# Side-chain replacements in a minibinder against a Panacea domain

The target was a bacterial antitoxin SocA-like Panacea domain-containing protein, possibly represented here by a single domain. Its binding site was a largely helical surface of aromatic, aliphatic and charged side chains.

Target sequence: MIQINQACDYIIFRLKVEGESQLNHLKLQKLLYYVQSWHLAFYGEPFFNGKFQAWVHGPVNRAIYNRFKDSKYMYTTINTSDLMEPEIVKTLDGDSKEHIDSVLEVYAGYSDTELEAKTHAETPWIDARKGYEPFQRCEVELDESTITRYYKARL

Starting minibinder, 91 residues: SKPEIMRRLAGGLGSPEYRASLLALAKFFYNFGVKLDKQGKELGDEDNEERNAEIDELLRKAIDNLKSFNLAPALYKEVLAYYRRWRRRRQ

Here is the predicted structure of the unmutated complex.
């Protein structure tokens, strides 16, 4: 298990060094969510320490939100200057990089709003929103057993 | 491979829920972009670069979302016409 900030820094490095697309805070949150969710599906255990809450704009990790809230709103561009660990490529183990790279191959080409809409259509977020109005603030955590079952059903 | 498996979920035909979300977001972006444009007119500050960059981004996001699955052709034409008119004012 790695730290969520290590996964965050690796994603920032790969997308800004590789030049795949614009990266903003919302897209970063969704990519981290899919990294965790598919790790739960493939390996039965979390990839990093962190839970996601069922916010209006899809799953959000609060620690990552707090990292960027003072300098970036959800649609502000994230750049290499935002890295906490600039040497992340050298310090992250090969299996962790392979997992993140596999998720990025599939999801990084979608826009932030496409990724948000995908999470809105998936059981883990829908279930956590039960009892809330569509635009009502919600801090209910997505259930990891539900995440595991939902994405594992695609195997 | 792992990417092939993940694509089965990511690359689907677009469920009713996914399409509904894309449409709702497009309406949100359009309405907010129009609100910011109106704010600039009310303040007499239509040359504000930061506000104009945000309007441009919001209107483009709305247009891009509405292209997907031909969700709302009439709304797409409306937003595109608004965006083109707004762009001409900024020249």
């Amino acid at each position: 298990m790695i730290q969520i900030n290590q996964a965050c820094d690796y994603i920032i490095f790969r997308l800004k060094v590789e030049g795949e697309s614009q990266l903003n805070h919302l897209k970063l949150q969704k990519l981290l969510y899919y990294v965790q969710s598919w790790h739960l599906a493939f390996y039965g255990e979390p990839f990093f320490n962190g839970k996601f809450q069922a916010w209006v704009h899809g799953p959000v990790n609060r620690a990552i939100y707090n990292r960027f809230k003072d300098s970036k709103y959800m649609y502000t561009t994230i750049n290499t200057s935002d890295l906490m660990e600039p040497e992340i490529v050298k310090t992250l183990d090969g299996d962790s990089k392979e997992h993140i790279d596999s998720v990025l191959e599939v999801y990084a080409g979608y826009s932030d709003t496409e990724l948000e809409a995908k999470t809105h259509a998936e059981t883990p977020w829908i279930d956590a929103r039960k009892g809330y109005e569509p635009f009502q603030r919600c801090e209910v955590e997505l259930d990891e057993s539900t995440i595991t079952r939902y994405y594992k059903a695609r195997l | 491979s792992k990417p092939e498996i993940m694509r089965r979920l990511a690359g689907g035909l677009g469920s009713p829920e996914y399409r509904a979300s894309l449409l709702a977001l497009a309406k949100f972006f359009y309405n907010f972009g129009v609100k910011l444009d109106k704010q600039g007119k009310e303040l007499g500050d239509e040359d504000n670069e930061e506000r104009n960059a945000e309007i441009d981004e919001l209107l483009r996001k709305a247009i891009d979302n509405l292209k997907s699955f031909n969700l709302a052709p009439a709304l797409y034409k409306e937003v595109l016409a608004y965006y083109r008119r707004w762009r001409r004012r900024r020249q």

Binder helix 1 initially lay against target Trp38, Phe42 and Val106, while helix 2 followed the target from Thr113 to Ala121, with helix 3 alongside. All structures and outcomes here were predictions, with no affinity measurements behind them. Each variant was built from, and compared with, the best design up to that point, called the working design.

## 1. p.Lys2Met/p.Pro3His

In binder helix 1, Lys2 touched target Phe42, hydrogen-bonded to Tyr43 and formed a salt bridge with Glu98. Binder Pro3 rested against target Ser102 and Glu105. The variant ranked far worse and could not be placed reliably on the target. Losing the lysine's polar contacts may have mattered, although the histidine could also have been responsible.

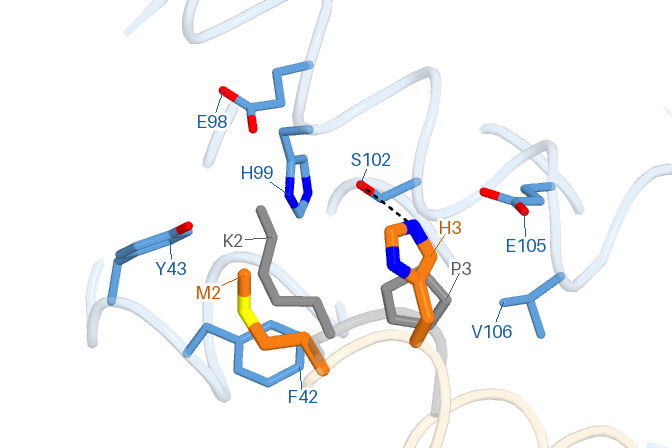
The p.Lys2Met/p.Pro3His replacements near target Phe42, Tyr43, Glu98 and Glu105, with old side chains gray, new ones orange and target residues blue. The close-ups each come from a single predicted structure, whose polar contacts are dashed; the text counts only contacts that most of the models share.

## 2. p.Tyr18Leu/p.Ser21Ala/p.Asn65Ile

On binder helix 2, Tyr18 met target Ala117 and Lys118, while Ser21 touched target Ala117 and hydrogen-bonded to His120. Binder Asn65, on helix 3, hydrogen-bonded to target Thr113. The modelled interface improved greatly, and this became the working design.

Leu18 now lay against target Tyr110, Glu114 and Lys118, Ala21 against target Ala117, and Ile65 against target Thr113. Binder Leu13 also reached target Tyr110. Compact nonpolar groups probably fitted this helix better than the polar ones had, though no single replacement could be credited.

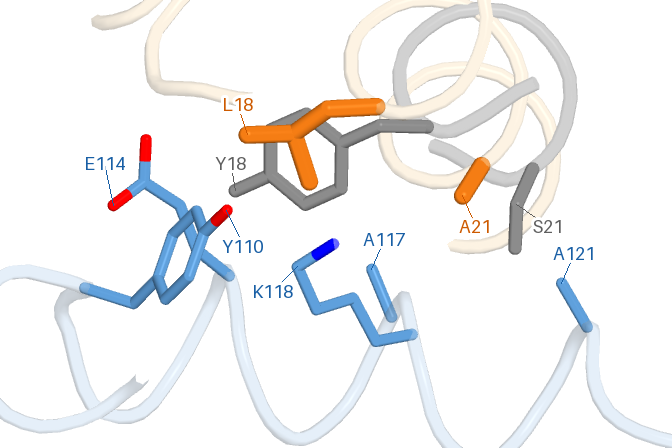
The p.Tyr18Leu/p.Ser21Ala replacements near target Tyr110, Glu114, Ala117 and Lys118, with the old binder superposed on the new pose.

## 3. p.Met6Leu/p.Gly44Asp

Binder Met6 sat among target Trp38, Phe42, Ser102, Val103, Val106 and Tyr107, whereas Gly44, in a binder loop, had no lasting target contact. The pair was predicted to be harmful. Leu6 kept most of those neighbours but missed Tyr107, and binder Ile5 lost target Leu155. A shorter, branched side chain may have fitted the pocket less well, though an effect of the loop replacement remained possible.

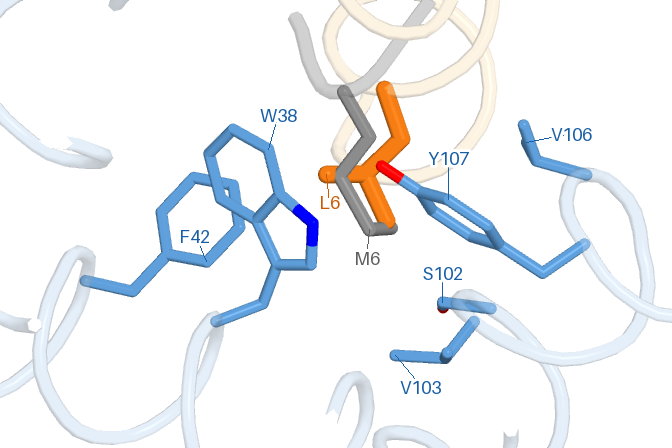
The p.Met6Leu replacement among target Trp38, Phe42, Val103, Val106 and Tyr107.

## 4. p.Ala10Asp/p.Phe28Trp/p.Glu54Leu

Binder Ala10 touched target Tyr107 and Tyr110, with backbone hydrogen bonds to Tyr110 and Lys118. Binder Phe28 nestled among target Val56, His120, Pro134 and Phe135, and binder Glu54 had no regular partner. The ranking hardly moved, so the working design stayed.

Asp10 hydrogen-bonded to target Tyr110 and paired with Lys118, but left Tyr107. Trp28 kept the phenylalanine's neighbours, and Leu54 remained unengaged. The pocket around binder position 28 apparently had room for a larger ring.

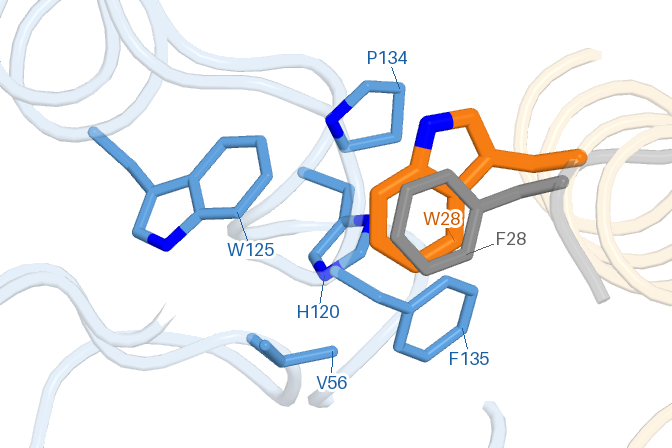
The p.Phe28Trp replacement beside target Val56, His120, Pro134 and Phe135.

## 5. p.Ala21Leu/p.Phe69Asn

Binder Ala21 faced target Ala117, and Phe69, on binder helix 3, leaned on target Glu114. The modelled interface deteriorated sharply. Leu21 met target Ala121 instead, while Asn69 held no stable contact. Leucine may have been too bulky where the helices approached closely, and asparagine too short to stand in for the ring.

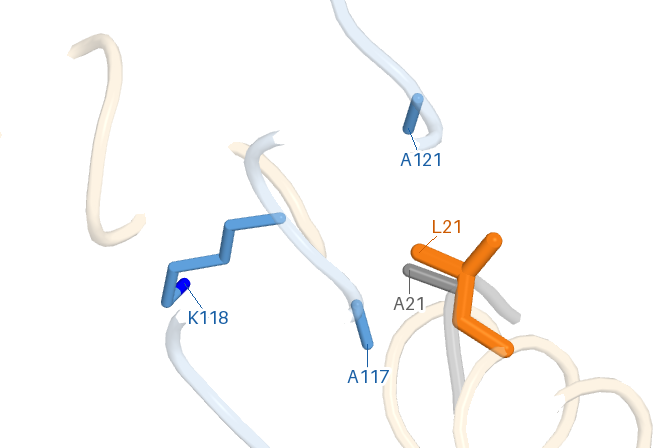
The p.Ala21Leu replacement opposite target Ala117, Lys118 and Ala121.

## 6. p.Leu22Glu/p.Phe69Thr

Binder Leu22 covered target Thr113, Glu114 and Ala117, sharing Glu114 with binder Phe69. Replacing both was predicted to be very harmful. Glu22 only grazed target Ala117, and Thr69 found no consistent partner. A carboxylate so near target Glu114 was probably unfavourable, but the ring at binder position 69 had again been removed too.

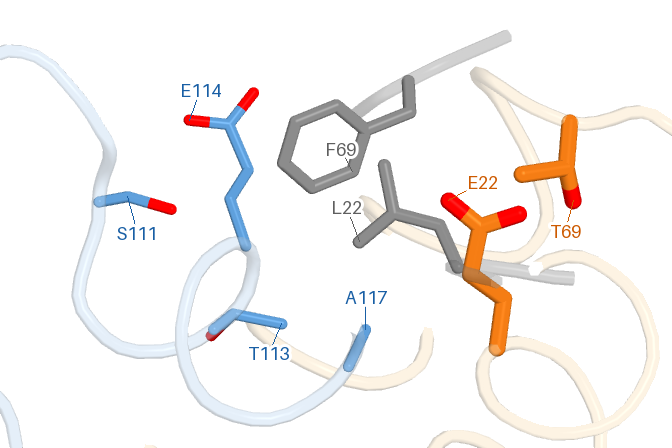
The p.Leu22Glu/p.Phe69Thr replacements near target Thr113, Glu114 and Ala117.

## 7. p.Leu13Arg/p.Leu18Phe/p.Phe69Tyr

Leu13, in the loop after binder helix 1, touched target Tyr110. Binder Leu18 met target Tyr110, Glu114 and Lys118, and binder Phe69 also met Glu114. These replacements were predicted to be harmless but offered no advantage, and were not kept.

Arg13 added a hydrogen bond to the target Gly109 backbone and a salt bridge to Glu114. Phe18 retained the leucine's partners, and Tyr69 hydrogen-bonded to target Glu114. Losses elsewhere, including binder Ala10's backbone bond to target Tyr110, may have offset these gains.

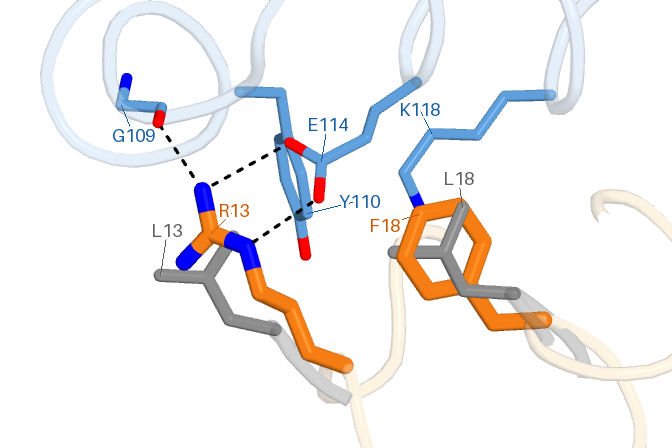
The p.Leu13Arg/p.Leu18Phe replacements beside target Gly109, Tyr110, Glu114 and Lys118.

## 8. p.Pro3Arg/p.Leu9Ala

Binder Pro3 lay against target Ser102 and Glu105, and binder Leu9 against target Trp38, Tyr150, Tyr151 and Arg154. The variant ranked about level with the working design and was set aside. Arg3 formed salt bridges with target Glu98 and Glu105, while Ala9 kept only target Trp38 and Arg154. Binder Lys2 lost its own bridge to Glu98, so the arginine may largely have traded one charge pair for another.

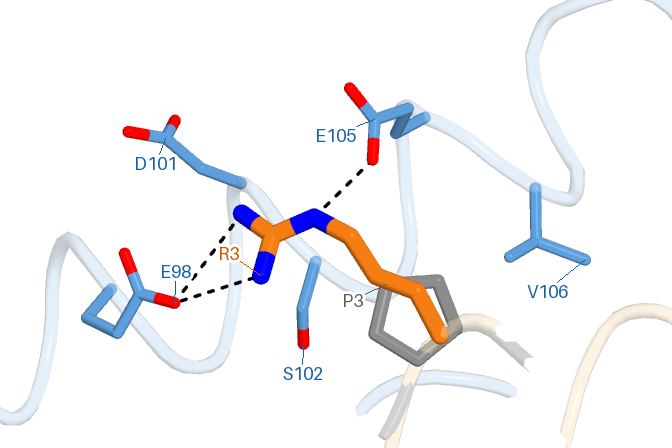
The p.Pro3Arg replacement near target Glu98, Ser102 and Glu105.

## 9. p.Pro3Arg/p.Met6Ile/p.Leu18Phe

Binder Pro3 adjoined target Ser102 and Glu105, Met6 filled the pocket by target Trp38 and Phe42, and Leu18 met target Tyr110, Glu114 and Lys118. This combination ranked far worse, with no dependable binding geometry. Because Arg3 and Phe18 had each been tolerated in other company, suspicion fell on Ile6, whose branching close to the backbone may have suited the pocket poorly.

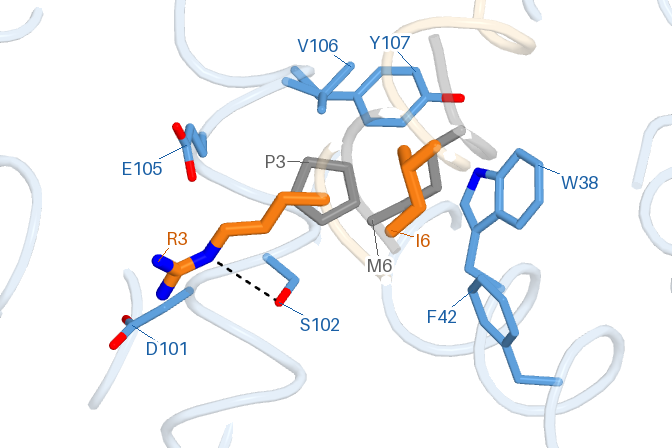
The p.Pro3Arg/p.Met6Ile replacements with target Trp38, Phe42, Glu105 and Tyr107.

## 10. p.Arg7Leu/p.Leu18Val/p.Ile65Leu

Binder Arg7 paired with target Glu105 and touched Val106. Binder Leu18 spanned target Tyr110, Glu114 and Lys118, and binder Ile65 met target Thr113. The modelled interface deteriorated severely.

Leu7 kept target Val106 but could form no salt bridge, Val18 merely brushed target Ala117, Lys118 and Ala121, and Leu65 still reached target Thr113. The lost charge pair and valine's short reach were both plausible causes.

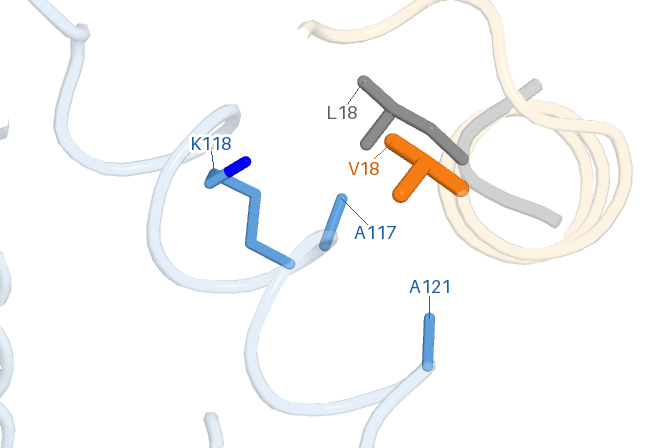
The p.Leu18Val replacement near target Ala117, Lys118 and Ala121, with the old binder superposed on the new pose.

## 11. p.Leu18Phe/p.Glu54His

Binder Leu18 contacted target Tyr110, Glu114 and Lys118, while Glu54, on binder helix 3, had no persistent partner. The pair was predicted to be strongly harmful. Phe18 missed target Tyr110 this time, and His54 only skimmed target His57 and Tyr73. Phenylalanine had been tolerated in variant 7, so its fit may have depended on its neighbours. The contacts did not fully explain so large a drop.

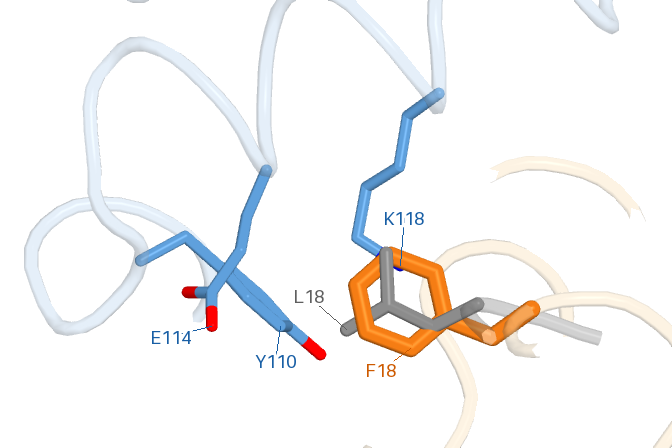
The p.Leu18Phe replacement beside target Tyr110, Glu114 and Lys118.

## 12. p.Ala10Ser/p.Lys35Glu

Binder Ala10 sat against target Tyr107 and Tyr110, and Lys35, on binder helix 2, formed a salt bridge with target Glu133. The modelled interface neither improved nor deteriorated appreciably, leaving the working design in place. Ser10 preserved the alanine's contacts, including its backbone hydrogen bonds, and Glu35 rested on target Phe135. The salt bridge therefore seemed dispensable.

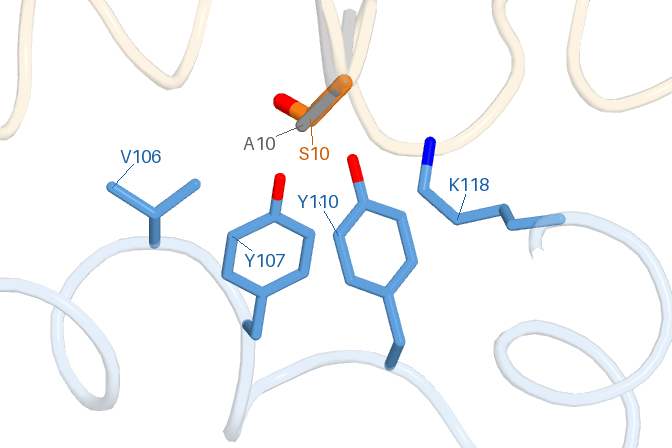
The p.Ala10Ser replacement near target Tyr107, Tyr110 and Lys118.

## 13. p.Lys35His/p.Phe69His

Binder Lys35 paired with target Glu133, and binder Phe69 lay over target Glu114. The variant ranked better, and both histidines entered the working design.

His35 settled against target Phe135, and His69 kept target Glu114. Binder Phe32 gained target Val56, and binder Glu57 gained target Tyr75. Histidine may have offered useful ring packing at both sites, with more polarity than phenylalanine beside the glutamate, but the two contributions could not be separated.

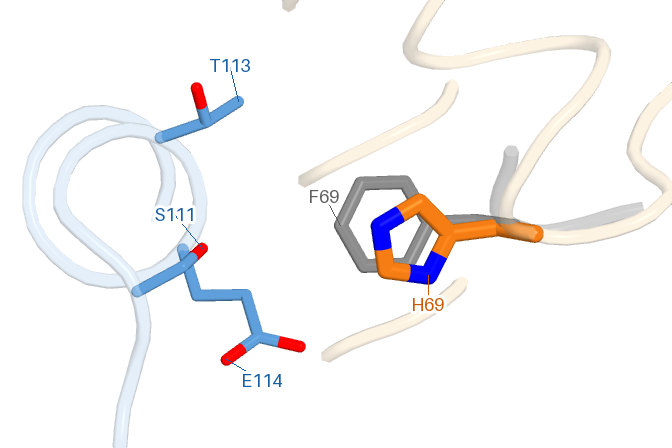
The p.Phe69His replacement near target Ser111, Thr113 and Glu114.

## 14. p.Lys2Pro/p.Phe32Ala

In the new working design, binder Lys2 touched target Phe42 and hydrogen-bonded to Tyr43, while binder Phe32 contacted target Val56 and Phe135. The replacements were predicted to be very harmful. Pro2 retained only target Phe42, and Ala32 only target Phe135. Either the missing hydrogen bond or the thinner nonpolar cover over the target's loops could have accounted for the decline.

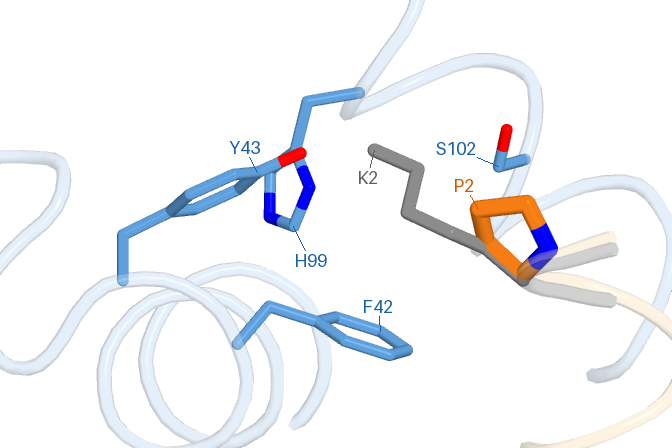
The p.Lys2Pro replacement beside target Phe42, Tyr43 and His99.

## 15. p.Arg8Tyr/p.Phe28Ile

Binder Arg8 hydrogen-bonded to the backbone of target Arg154, and binder Phe28 sat among target Val56, His120, Pro134 and Phe135. The result ranked far worse. Tyr8 scarcely reached target Arg154, Ile28 kept only target Pro134, and binder Phe32 lost target Val56. Since tryptophan had been tolerated, binder position 28 probably needed a broad ring, although the lost arginine bond may have contributed.

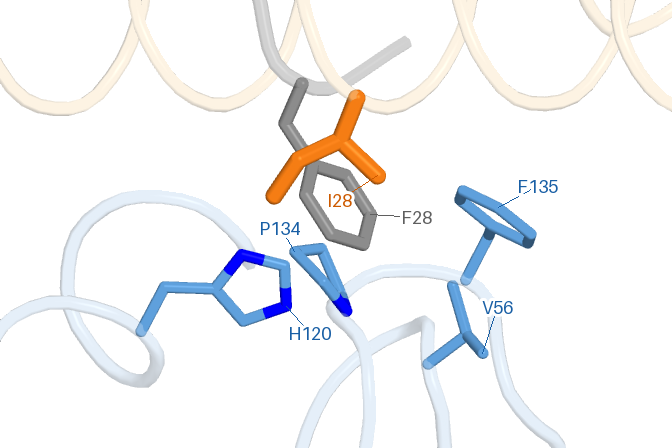
The p.Phe28Ile replacement among target Val56, His120, Pro134 and Phe135.

## 16. p.Phe29Lys/p.Lys61Tyr

Binder Phe29 touched target His57, while binder Lys61 lay along target Tyr75 and hydrogen-bonded to Thr113. Predicted to be harmless but no better, the pair was not carried forward. Lys29 hydrogen-bonded to target Tyr75 and formed a salt bridge with Glu116. Tyr61 touched target Tyr75 and Thr113 without the hydrogen bond, so polar gains at one position may have balanced the loss at the other.

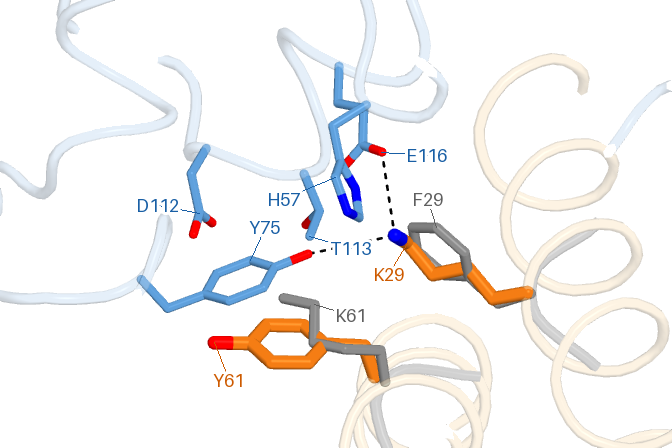
The p.Phe29Lys/p.Lys61Tyr replacements near target His57, Tyr75, Thr113 and Glu116.

## 17. p.Leu9Ala/p.Leu13Lys

Binder Leu9 contacted target Trp38, Tyr150, Tyr151 and Arg154, and binder Leu13 touched target Tyr110. The modelled interface improved, and both replacements were kept.

Ala9 retained target Trp38 and Arg154. Lys13 stayed against target Tyr110 while adding a hydrogen bond to the Gly109 backbone and a salt bridge to Glu114. Backbone bonding to target Tyr110 shifted from binder Ala10 and Gly11 to Gly12. The lysine plausibly anchored the loop, but Arg13 had made similar contacts without a net gain, as had Ala9, so the combination may have mattered.

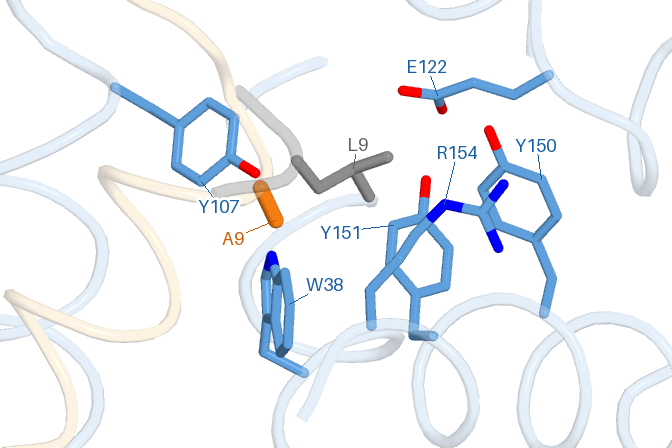
The p.Leu9Ala replacement near target Trp38, Tyr150, Tyr151 and Arg154.

## The best design and what the target favoured

Variant 17 was the best overall, ranking far better than the start with a confidently predicted interface. It carried p.Leu9Ala/p.Leu13Lys/p.Tyr18Leu/p.Ser21Ala/p.Lys35His/p.Asn65Ile/p.Phe69His.

Final sequence: SKPEIMRRAAGGKGSPELRAALLALAKFFYNFGVHLDKQGKELGDEDNEERNAEIDELLRKAIDILKSHNLAPALYKEVLAYYRRWRRRRQ

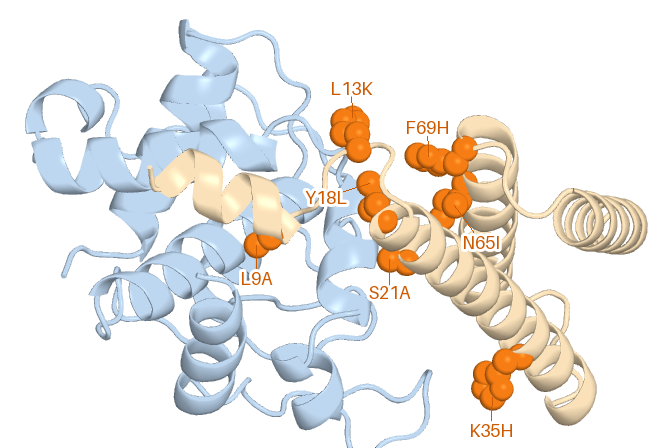
The final complex, with the target pale blue, the binder pale orange and side chains that differ from the start as orange spheres.

Because replacements always came in groups, preferences at single positions remained inferences. On binder helix 1, the predictions favoured flexible Met6 in the pocket by target Trp38 and Phe42, flanked by basic Lys2 and Arg7 facing target Glu98 and Glu105. Alanine sufficed at binder position 9, together with a lysine at 13 reaching target Glu114.

Against the target helix bearing Thr113 and Ala117, they favoured closely fitted nonpolar binder residues: Leu18, a small Ala21, Leu22 and Ile65. Rings were preferred at binder positions 28 and 32, facing target Val56 and Phe135, and at 69, facing target Glu114, with histidines at 35 and 69 doing well together.

The binder changes to avoid, on these predictions, were branched side chains at 6, loss of the lysine at 2, valine at 18, bulk at 21, an acid at 22, and removal of the rings at 28, 32 or 69. Added salt bridges did not reliably improve the ranking, and the models most consistently favoured side chains whose size and shape matched the target surface.